# Mutational analysis of a minibinder against a bacteriophage protein

The target was a bacteriophage protein from Enterobacterales.

Target sequence: MKYLVSNGATLSFTDGTRFELTAGIHDSTEFPVHITGHWAFSAYAKPLDESDIQKEKDSRDMTVKVGVLETELTELKAALTEKDSTINDLNAELAELKAALAKQNPDKKQGAGDGKKQSSANG

Starting binder sequence: SDELEERLFERGKRVAERFARRQGLEIEIVLERDPKKGTVDIEMINKRSGRRAFVTQPVAGLTEELLLELLSAMLREVNQ

Modelled complex:
Amino acid sequence: MKYLVSNGATLSFTDGTRFELTAGIHDSTEFPVHITGHWAFSAYAKPLDESDIQKEKDSRDMTVKVGVLETELTELKAALTEKDSTINDLNAELAELKAALAKQNPDKKQGAGDGKKQSSANG
Amino acid sequence: SDELEERLFERGKRVAERFARRQGLEIEIVLERDPKKGTVDIEMINKRSGRRAFVTQPVAGLTEELLLELLSAMLREVNQ
């Protein structure tokens, strides 16, 4: 008989002792009877059958997808920061050009640039 | 990631708070996170009897389904 432990856990006993229930597939012979009888054991260790094998495959696929998405999120955040810096530089250049244009037309100072630009923020 | 783990932890705290509220004022549930290890300590205390249940697990695996199953088992343990 085999158990699947999806997440792992540390089981605590009233005498202060602890047992590390590691993630993975375990043969039932790996567990002393006081471990299988622990009140939390069945929440973490599930009997393995064909449907549980499919769930394990789906869980591993999700872990890979999460890793890919986290990498993409990091790259997108870096790109967003770079683009925001570029926008700030362009706004500063625009302000300088508007000031220069106002010197050619001194009566036109009302557009002197301190406009703020807001980027959409998402985490 | 740290942001995902923080979101999972905060969701777990909300689930636990709702669970404890349904039990009345005799049950206290404490979740404590260790960001360095990526784990959460989950403790339930029956204030009337002083009985406690305690487990540590990774935050990354802290789903609402698992947490509710765990809290139900903890409740049975502390109410013995």
């Amino acid at each position: 008989m085999k158990y699947l432990v999806s997440n792992g856990a540390t089981l605590s006993f009233t005498d202060g002792t602890r047992f590390e229930l590691t993630a993975g597939i375990h043969d039932s012979t790996e567990f002393p009877v006081h471990i299988t009888g622990h009140w939390a054991f069945s929440a973490y260790a599930k009997p393995l059958d064909e449907s549980d094998i499919q769930k394990e495959k789906d869980s591993r696929d999700m872990t890979v997808k999460v890793g890919v998405l986290e990498t993409e999120l990091t790259e997108l955040k870096a790109a967003l920061t770079e683009k925001d810096s570029t926008i700030n530089d362009l706004n500063a250049e625009l302000a300088e050009l508007k000031a220069a244009l106002a010197k050619q037309n001194p009566d036109k100072k009302q557009g002197a640039g301190d406009g703020k630009k807001q980027s959409s923020a998402n985490g | 990631s740290d942001e995902l783990e923080e979101r999972l932890f905060e969701r777990g705290k909300r689930v636990a708070e709702r669970f404890a509220r349904r039990q009345g004022l005799e049950i206290e549930i404490v979740l404590e996170r260790d960001p360095k290890k990526g784990t959460v300590d989950i403790e339930m205390i029956n204030k009337r009897s002083g009985r406690r249940a305690f487990v540590t697990q990774p935050v990354a695996g802290l789903t609402e389904e698992l947490l509710l199953e765990l809290l139900s088992a903890m409740l049975r343990e502390v109410n013995q």

All structures were modeled and all effects on binding predicted from them, not measured.

## 1. p.Leu70Phe + p.Ala73Met

Both mutations lay in binder helix 2, where Leu70 rested against target Trp39 and Tyr44, and Ala73 against Trp39. The variant ranked far worse than its parent, the starting design, and was discarded. No reliable binding mode emerged. Enlarging both side chains may have crowded the target's aromatic rings, although this pair alone could not show which mutation mattered.

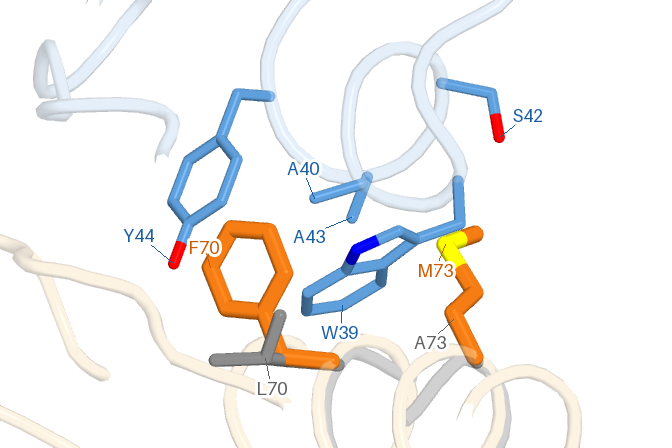
Binder p.Leu70Phe + p.Ala73Met on the parent's pose, with old side chains gray, new ones orange and target residues, including Trp39 and Tyr44, blue. Only one of the repeated predictions is pictured each time, with dashes for its possible hydrogen bonds; the text follows the consensus of the predictions, so the two can differ.

## 2. p.Ala73Asp + p.Met74Asp

Aspartate replaced two helix 2 neighbors that both touched target Trp39. Predicted binding was far weaker, and the parent was retained. The complex could not be modeled with confidence, plausibly because two carboxylates beside an indole ring would lose hydration while repelling each other.

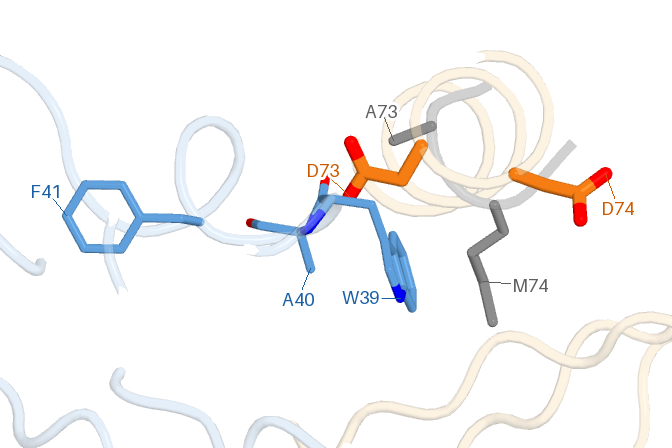
Binder p.Ala73Asp + p.Met74Asp overlaid on the parent's pose, near target Trp39, Ala40 and Phe41.

## 3. p.Val55Ser + p.Glu77Leu

Binder Val55, on strand 3, contacted target Tyr44, while Glu77, in helix 2, lay against target Trp39. This variant ranked far below the parent and was dropped. Its placement on the target was uncertain. Serine would offer the tyrosine less nonpolar surface than valine did, but losing the glutamate could also have been responsible.

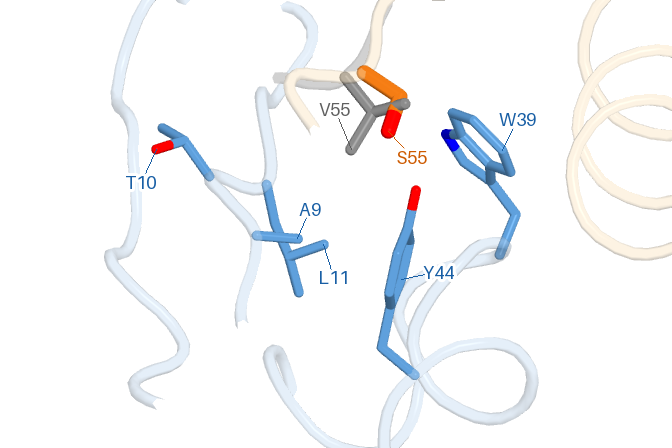
Binder p.Val55Ser on the parent's pose, with target Leu11, Trp39 and Tyr44.

## 4. p.Val55Trp + p.Leu70Val

These mutations enlarged binder Val55, which touched target Tyr44, and shortened Leu70, which touched both Tyr44 and Trp39. The result was much weaker predicted binding, leaving the parent in place. No dependable pose was found. A rigid indole on the strand may have been too bulky to use any space freed on the helix.

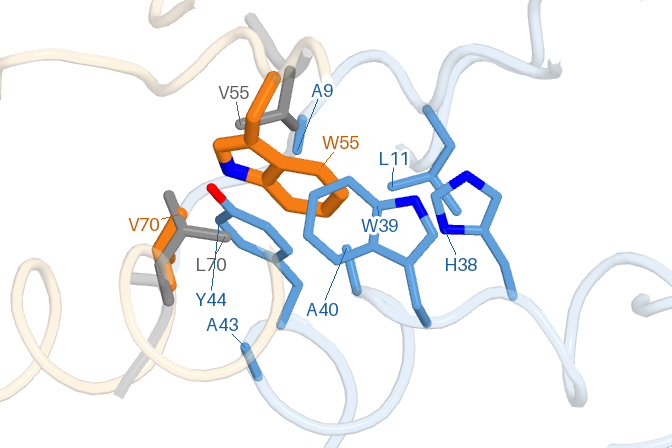
Binder p.Val55Trp + p.Leu70Val superimposed on the parent's pose, beside target Trp39, Ala43 and Tyr44.

## 5. p.Leu4Ile + p.Glu69Pro + p.Glu77Ser

Binder Leu4, in helix 1, had no consistent target contact. In helix 2, Glu69 touched target Ala43 and formed a salt bridge with Lys46, and Glu77 met target Trp39. The combination ranked far worse and was rejected. It gave no trustworthy complex. Proline lacks the amide hydrogen used in helical hydrogen bonds and may have distorted helix 2, although its effect was not isolated.

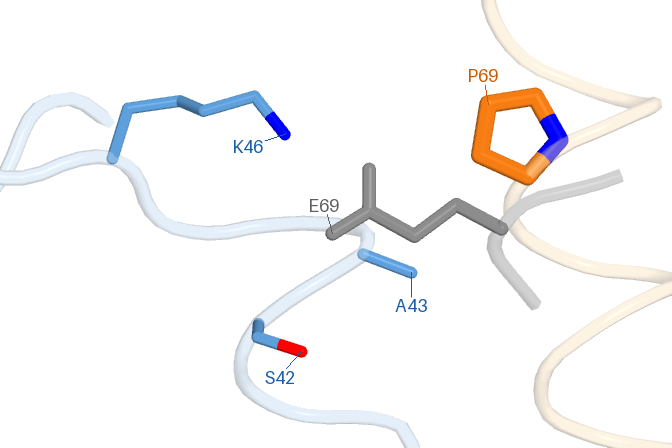
Binder p.Glu69Pro with target Ser42, Ala43 and Lys46.

## 6. p.Leu66Ile + p.Met74Lys

In binder helix 2, Leu66 leaned on target Tyr44 and Met74 on target Trp39. With both replaced, predicted binding weakened sharply, so the starting design remained the parent. The variant could not be positioned reliably. A partly buried lysine charge, a poorly fitting β-branched side chain at position 66, or both could have accounted for this.

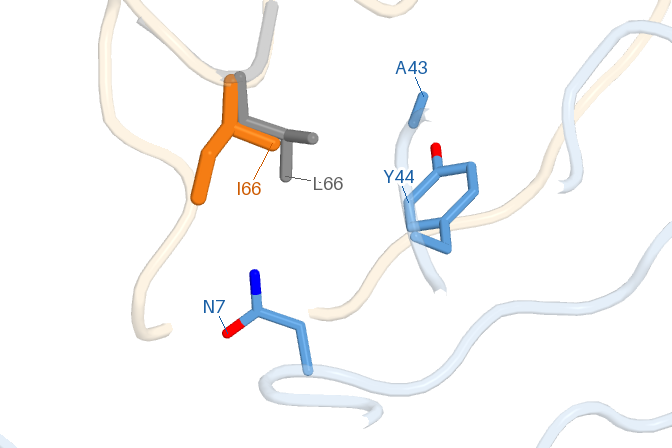
Binder p.Leu66Ile on the parent's pose, near target Asn7, Ala43 and Tyr44.

## 7. p.Leu70Ile + p.Ala73Met

Binder Leu70, which contacted target Trp39 and Tyr44, was exchanged for its isomer, and Ala73, beside Trp39, was lengthened. The variant ranked better and became the parent.

Ile70 now met target Ala43 and Tyr44, and Met73 spanned Trp39 and Ala43. Binder Val55 gained contact with Trp39, while Gly61 lost its backbone hydrogen bond to target Asn7. Flexible methionine plausibly extended the nonpolar interface. Variant 1 differed from this one only in having phenylalanine at position 70, which suggested that the ring fitted poorly there, at least alongside Met73.

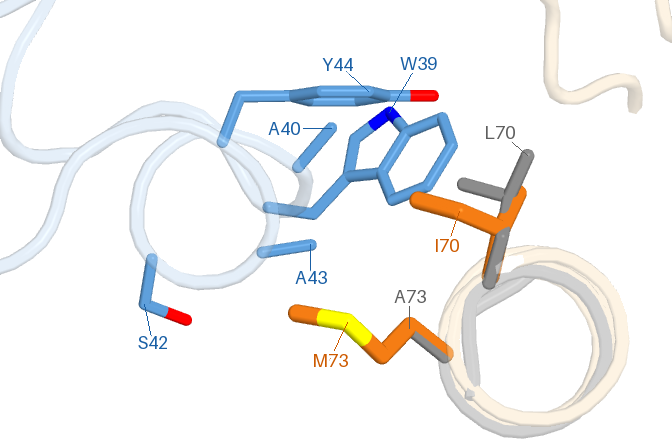
Binder p.Leu70Ile + p.Ala73Met near target Trp39, Ala43 and Tyr44, with the old binder overlaid on the new pose.

## 8. p.Leu4Tyr + p.Glu77Lys

Tyrosine replaced binder Leu4, which lacked a regular target partner, and the charge was reversed at Glu77, next to target Trp39. Relative to the new parent, this variant ranked far worse and was not kept. No convincing pose was obtained. Position 77 was the likelier cause because it lay in the interface, but tyrosine could have disturbed the binder's own fold.

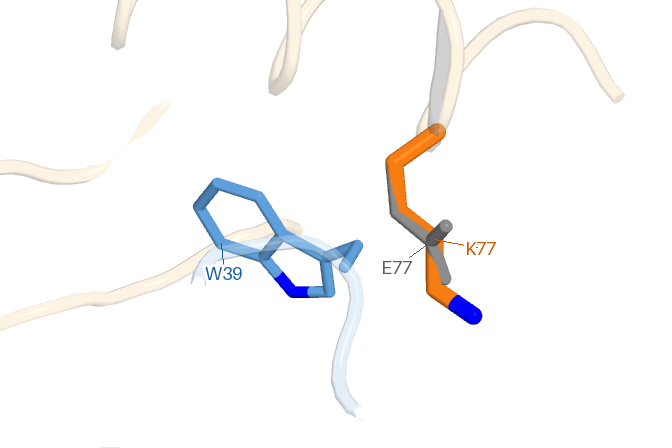
Binder p.Glu77Lys on the parent's pose, beside target Trp39.

## 9. p.Gly61Ala + p.Leu66Phe

Gly61, in a binder loop, only grazed target Asn7, and Leu66 in helix 2 contacted target Tyr44. Predicted binding was stronger, and both mutations were carried forward.

Ala61 settled against Asn7, and Phe66 reached target Ala43 as well as Tyr44. Binder Gln57 lost contact with target Ala9, and Glu69 lost its packing against Ala43 and its salt bridge to Lys46. The added methyl group and aromatic ring apparently outweighed these losses, though their separate contributions were unknown.

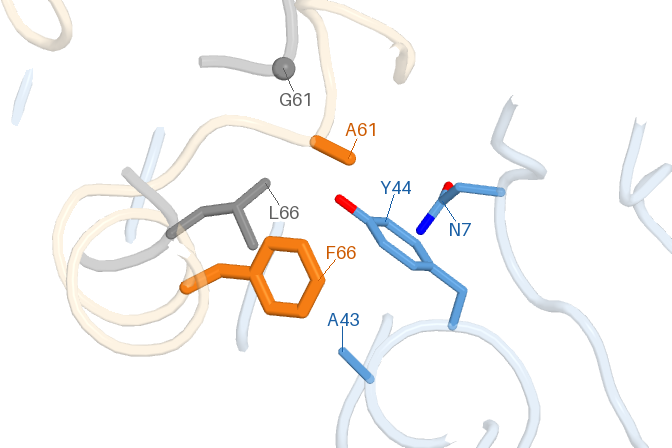
Binder p.Gly61Ala + p.Leu66Phe with target Asn7, Ala43 and Tyr44.

## 10. p.Glu10Ala + p.Val40Ala + p.Phe54Ala

Binder Glu10 (helix 1) and Val40 (strand 2) made no sustained target contact, whereas Phe54 (strand 3) lay against target Ser12. The ranking was essentially unchanged, and the parent was kept. Ala54 formed a backbone-to-backbone hydrogen bond with Ser12, and binder Ile70 gained contact with target Trp39. The phenyl ring seemed dispensable, perhaps because the strand could pair with the target through its main chain.

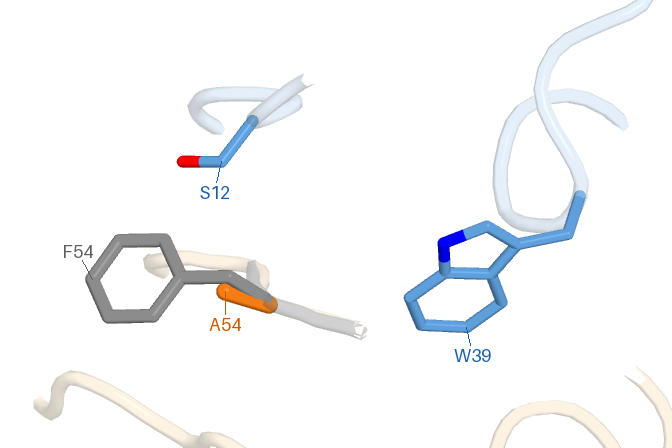
Binder p.Phe54Ala near target Ser12 and Trp39, with the old binder overlaid on the new pose.

## 11. p.Glu64Lys + p.Glu77Leu

Of these two helix 2 glutamates, Glu64 had no stable target contact and Glu77 touched target Trp39. The variant ranked worse and was set aside. Leu77 still touched Trp39, so the contacts did not explain the decline. The shift toward positive charge may have contributed.

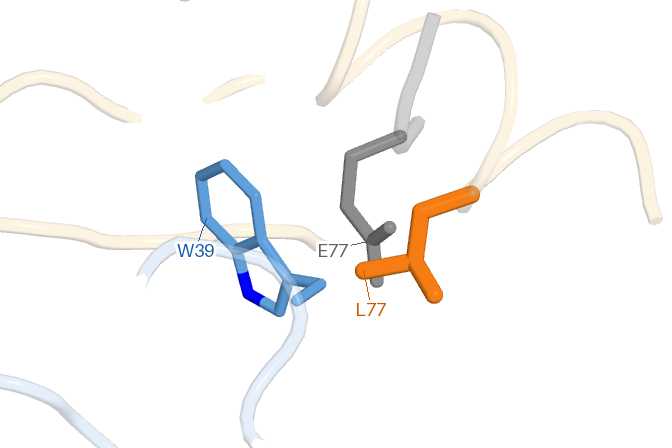
Binder p.Glu77Leu beside target Trp39.

## 12. p.Ala61Arg + p.Glu77Gln

Binder Ala61 sat against target Asn7, and Glu77 against target Trp39. Replacing them made predicted binding far weaker, and neither mutation was retained. Arg61 and Gln77 kept the same partners, leaving the cause unclear. A long cationic side chain in the loop and the loss of negative charge at position 77 were both candidates.

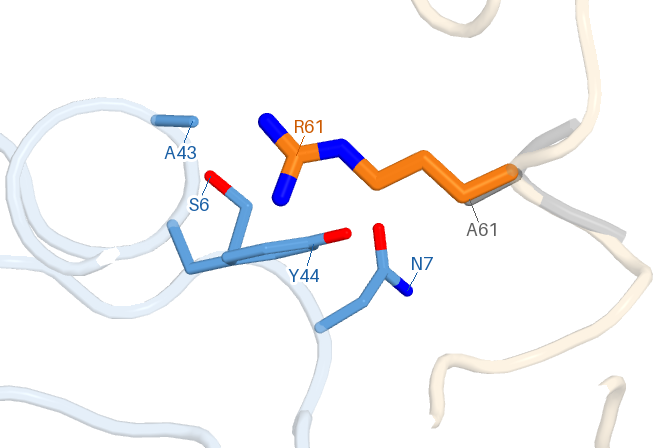
Binder p.Ala61Arg with target Ser6, Asn7 and Tyr44.

## 13. p.Val55Glu + p.Phe66Leu + p.Glu77Ser

In the parent, Val55 contacted target Trp39 and Tyr44, Phe66 contacted Ala43 and Tyr44, and Glu77 contacted Trp39. The variant ranked far worse and was discarded. Modeling yielded no reliable complex. Leucine at position 66 had supported a pose in earlier parents, so a carboxylate beside both aromatic rings, or the loss of Glu77, was the more likely cause.

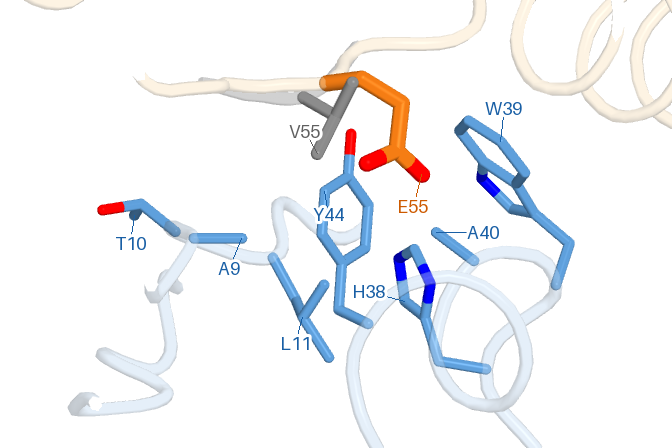
Binder p.Val55Glu on the parent's pose, near target Leu11, Trp39 and Tyr44.

## 14. p.Arg7Glu + p.Glu64Asp + p.Met74Ala

Neither binder Arg7 (helix 1) nor Glu64 (helix 2) engaged the target consistently, while Met74 lay against target Trp39. Predicted binding strengthened, making this variant the parent.

Glu7 and Asp64 likewise had no regular partners, and Ala74 still touched Trp39. Binder Val55 gained contact with target Ala40, and Ile70 with Trp39. A smaller nonpolar residue at position 74 may have let the indole seat more closely, but the added negative charge could also have helped.

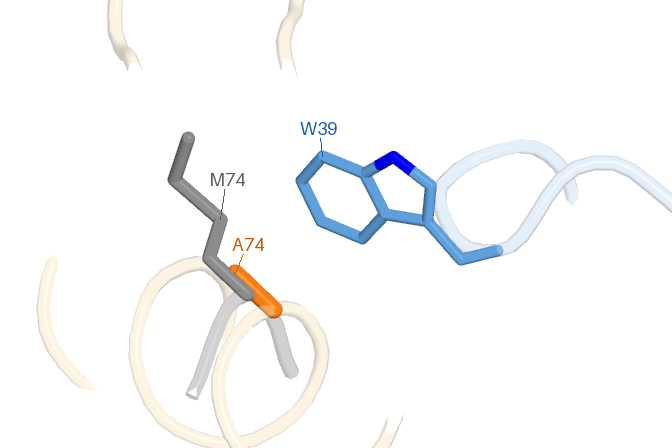
Binder p.Met74Ala beside target Trp39.

## 15. p.Met73His + p.Ala74Val

Binder Met73 by now covered target Trp39, Ala40 and Ala43, and Ala74 adjoined Trp39. This pair ranked far below the parent and was rejected. His73 and Val74 touched only Trp39, and binder Ile70 lost its contact with that ring. The more polar, less flexible histidine probably could not match methionine's reach, and valine may have taken up room around the indole.

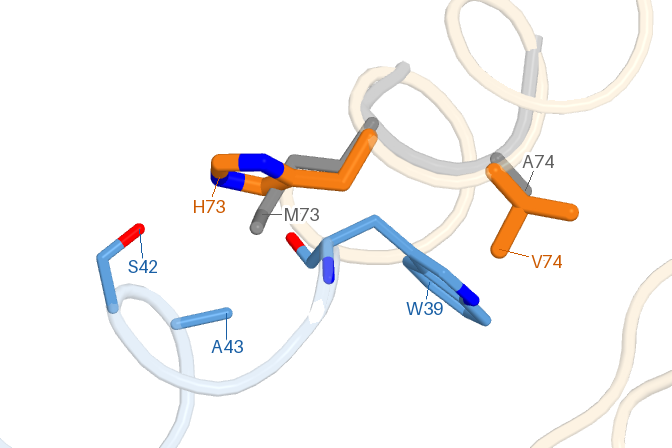
Binder p.Met73His + p.Ala74Val near target Trp39, Ser42 and Ala43, with the old binder overlaid on the new pose.

## 16. p.Arg52Ile + p.Val55Leu + p.Gln57Asn

Along binder strand 3, Arg52 brushed target Thr14, Val55 contacted Trp39, Ala40 and Tyr44, and Gln57 both lay against and hydrogen-bonded to Tyr44. Predicted binding was much weaker, so the parent stood.

Ile52 had no lasting contact, Leu55 kept both aromatic partners but lost Ala40, and Asn57 preserved both interactions with Tyr44. Leucine may have fitted less well than compact, strand-favoring valine, but these modest contact changes did not explain so large a decline.

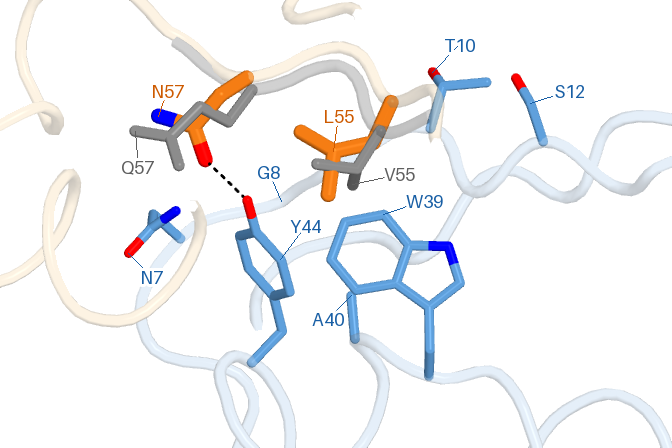
Binder p.Val55Leu + p.Gln57Asn with target Trp39, Ala40 and Tyr44.

## 17. p.Ala53Glu + p.Glu69Asp + p.Glu77Ser

Binder Ala53 (strand 3) and Glu77 both contacted target Trp39, while Glu69 made only marginal contact with target Ala43 and Lys46. The variant ranked far worse and was not adopted.

The binder shifted on the target. Glu53 met target Phe13 and His38 and formed backbone-mediated hydrogen bonds with Trp39, Asp69 made a salt bridge with Lys46, and Ser77 touched Trp39. Binder Ile42 and Met44 also reached Trp39, and binder Arg51 hydrogen-bonded to the backbone of target Gly37. However, Ala61 lost target Asn7 and Met73 lost target Ala40. The larger, charged residue at position 53 may have forced a less favorable arrangement despite the new polar contacts.

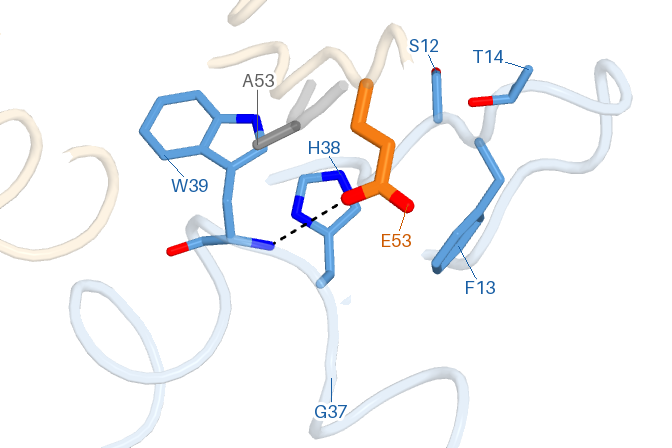
Binder p.Ala53Glu near target Phe13, His38 and Trp39, with the old binder overlaid on the new pose.

## Final design and predicted preferences

Variant 14 was the best design and ranked far better than the start, with a confidently predicted interface. It carried p.Arg7Glu + p.Gly61Ala + p.Glu64Asp + p.Leu66Phe + p.Leu70Ile + p.Ala73Met + p.Met74Ala.

Final binder sequence: SDELEEELFERGKRVAERFARRQGLEIEIVLERDPKKGTVDIEMINKRSGRRAFVTQPVAALTDEFLLEILSMALREVNQ

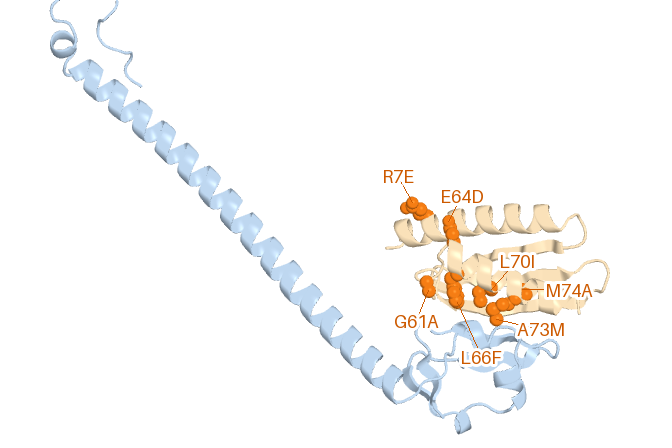
The final complex, with the target pale blue, the binder pale orange and side chains differing from the start as orange spheres.

The predictions favored a closely fitted nonpolar surface around target Trp39, Ala40, Ala43 and Tyr44. Because mutations were made in groups, most preferences at single positions remained inferences. On binder helix 2, the favored set was aromatic Phe66, branched aliphatic Ile70, long and flexible Met73, and small Ala74. Glutamate was preferred at position 77, beside Trp39: every variant replacing it ranked worse, although it was never changed alone.

On binder strand 3, the best design kept small Ala53 against Trp39, compact Val55 against both aromatic rings, Thr56 paired through its backbone with target Thr10, and the Gln57 amide hydrogen-bonded to Tyr44. In the following loop, small Ala61 met target Asn7. The binder's Phe54 ring and its salt bridge to target Lys46 appeared dispensable.

The predictions disfavored variants with charge at binder positions 53, 55, 61, 73 or 74, polar or larger replacements for Val55, phenylalanine at 70, histidine at 73, or proline in helix 2. Overall, they favored matching side-chain size and shape to the target's tryptophan and tyrosine over simply adding bulk or polar contacts.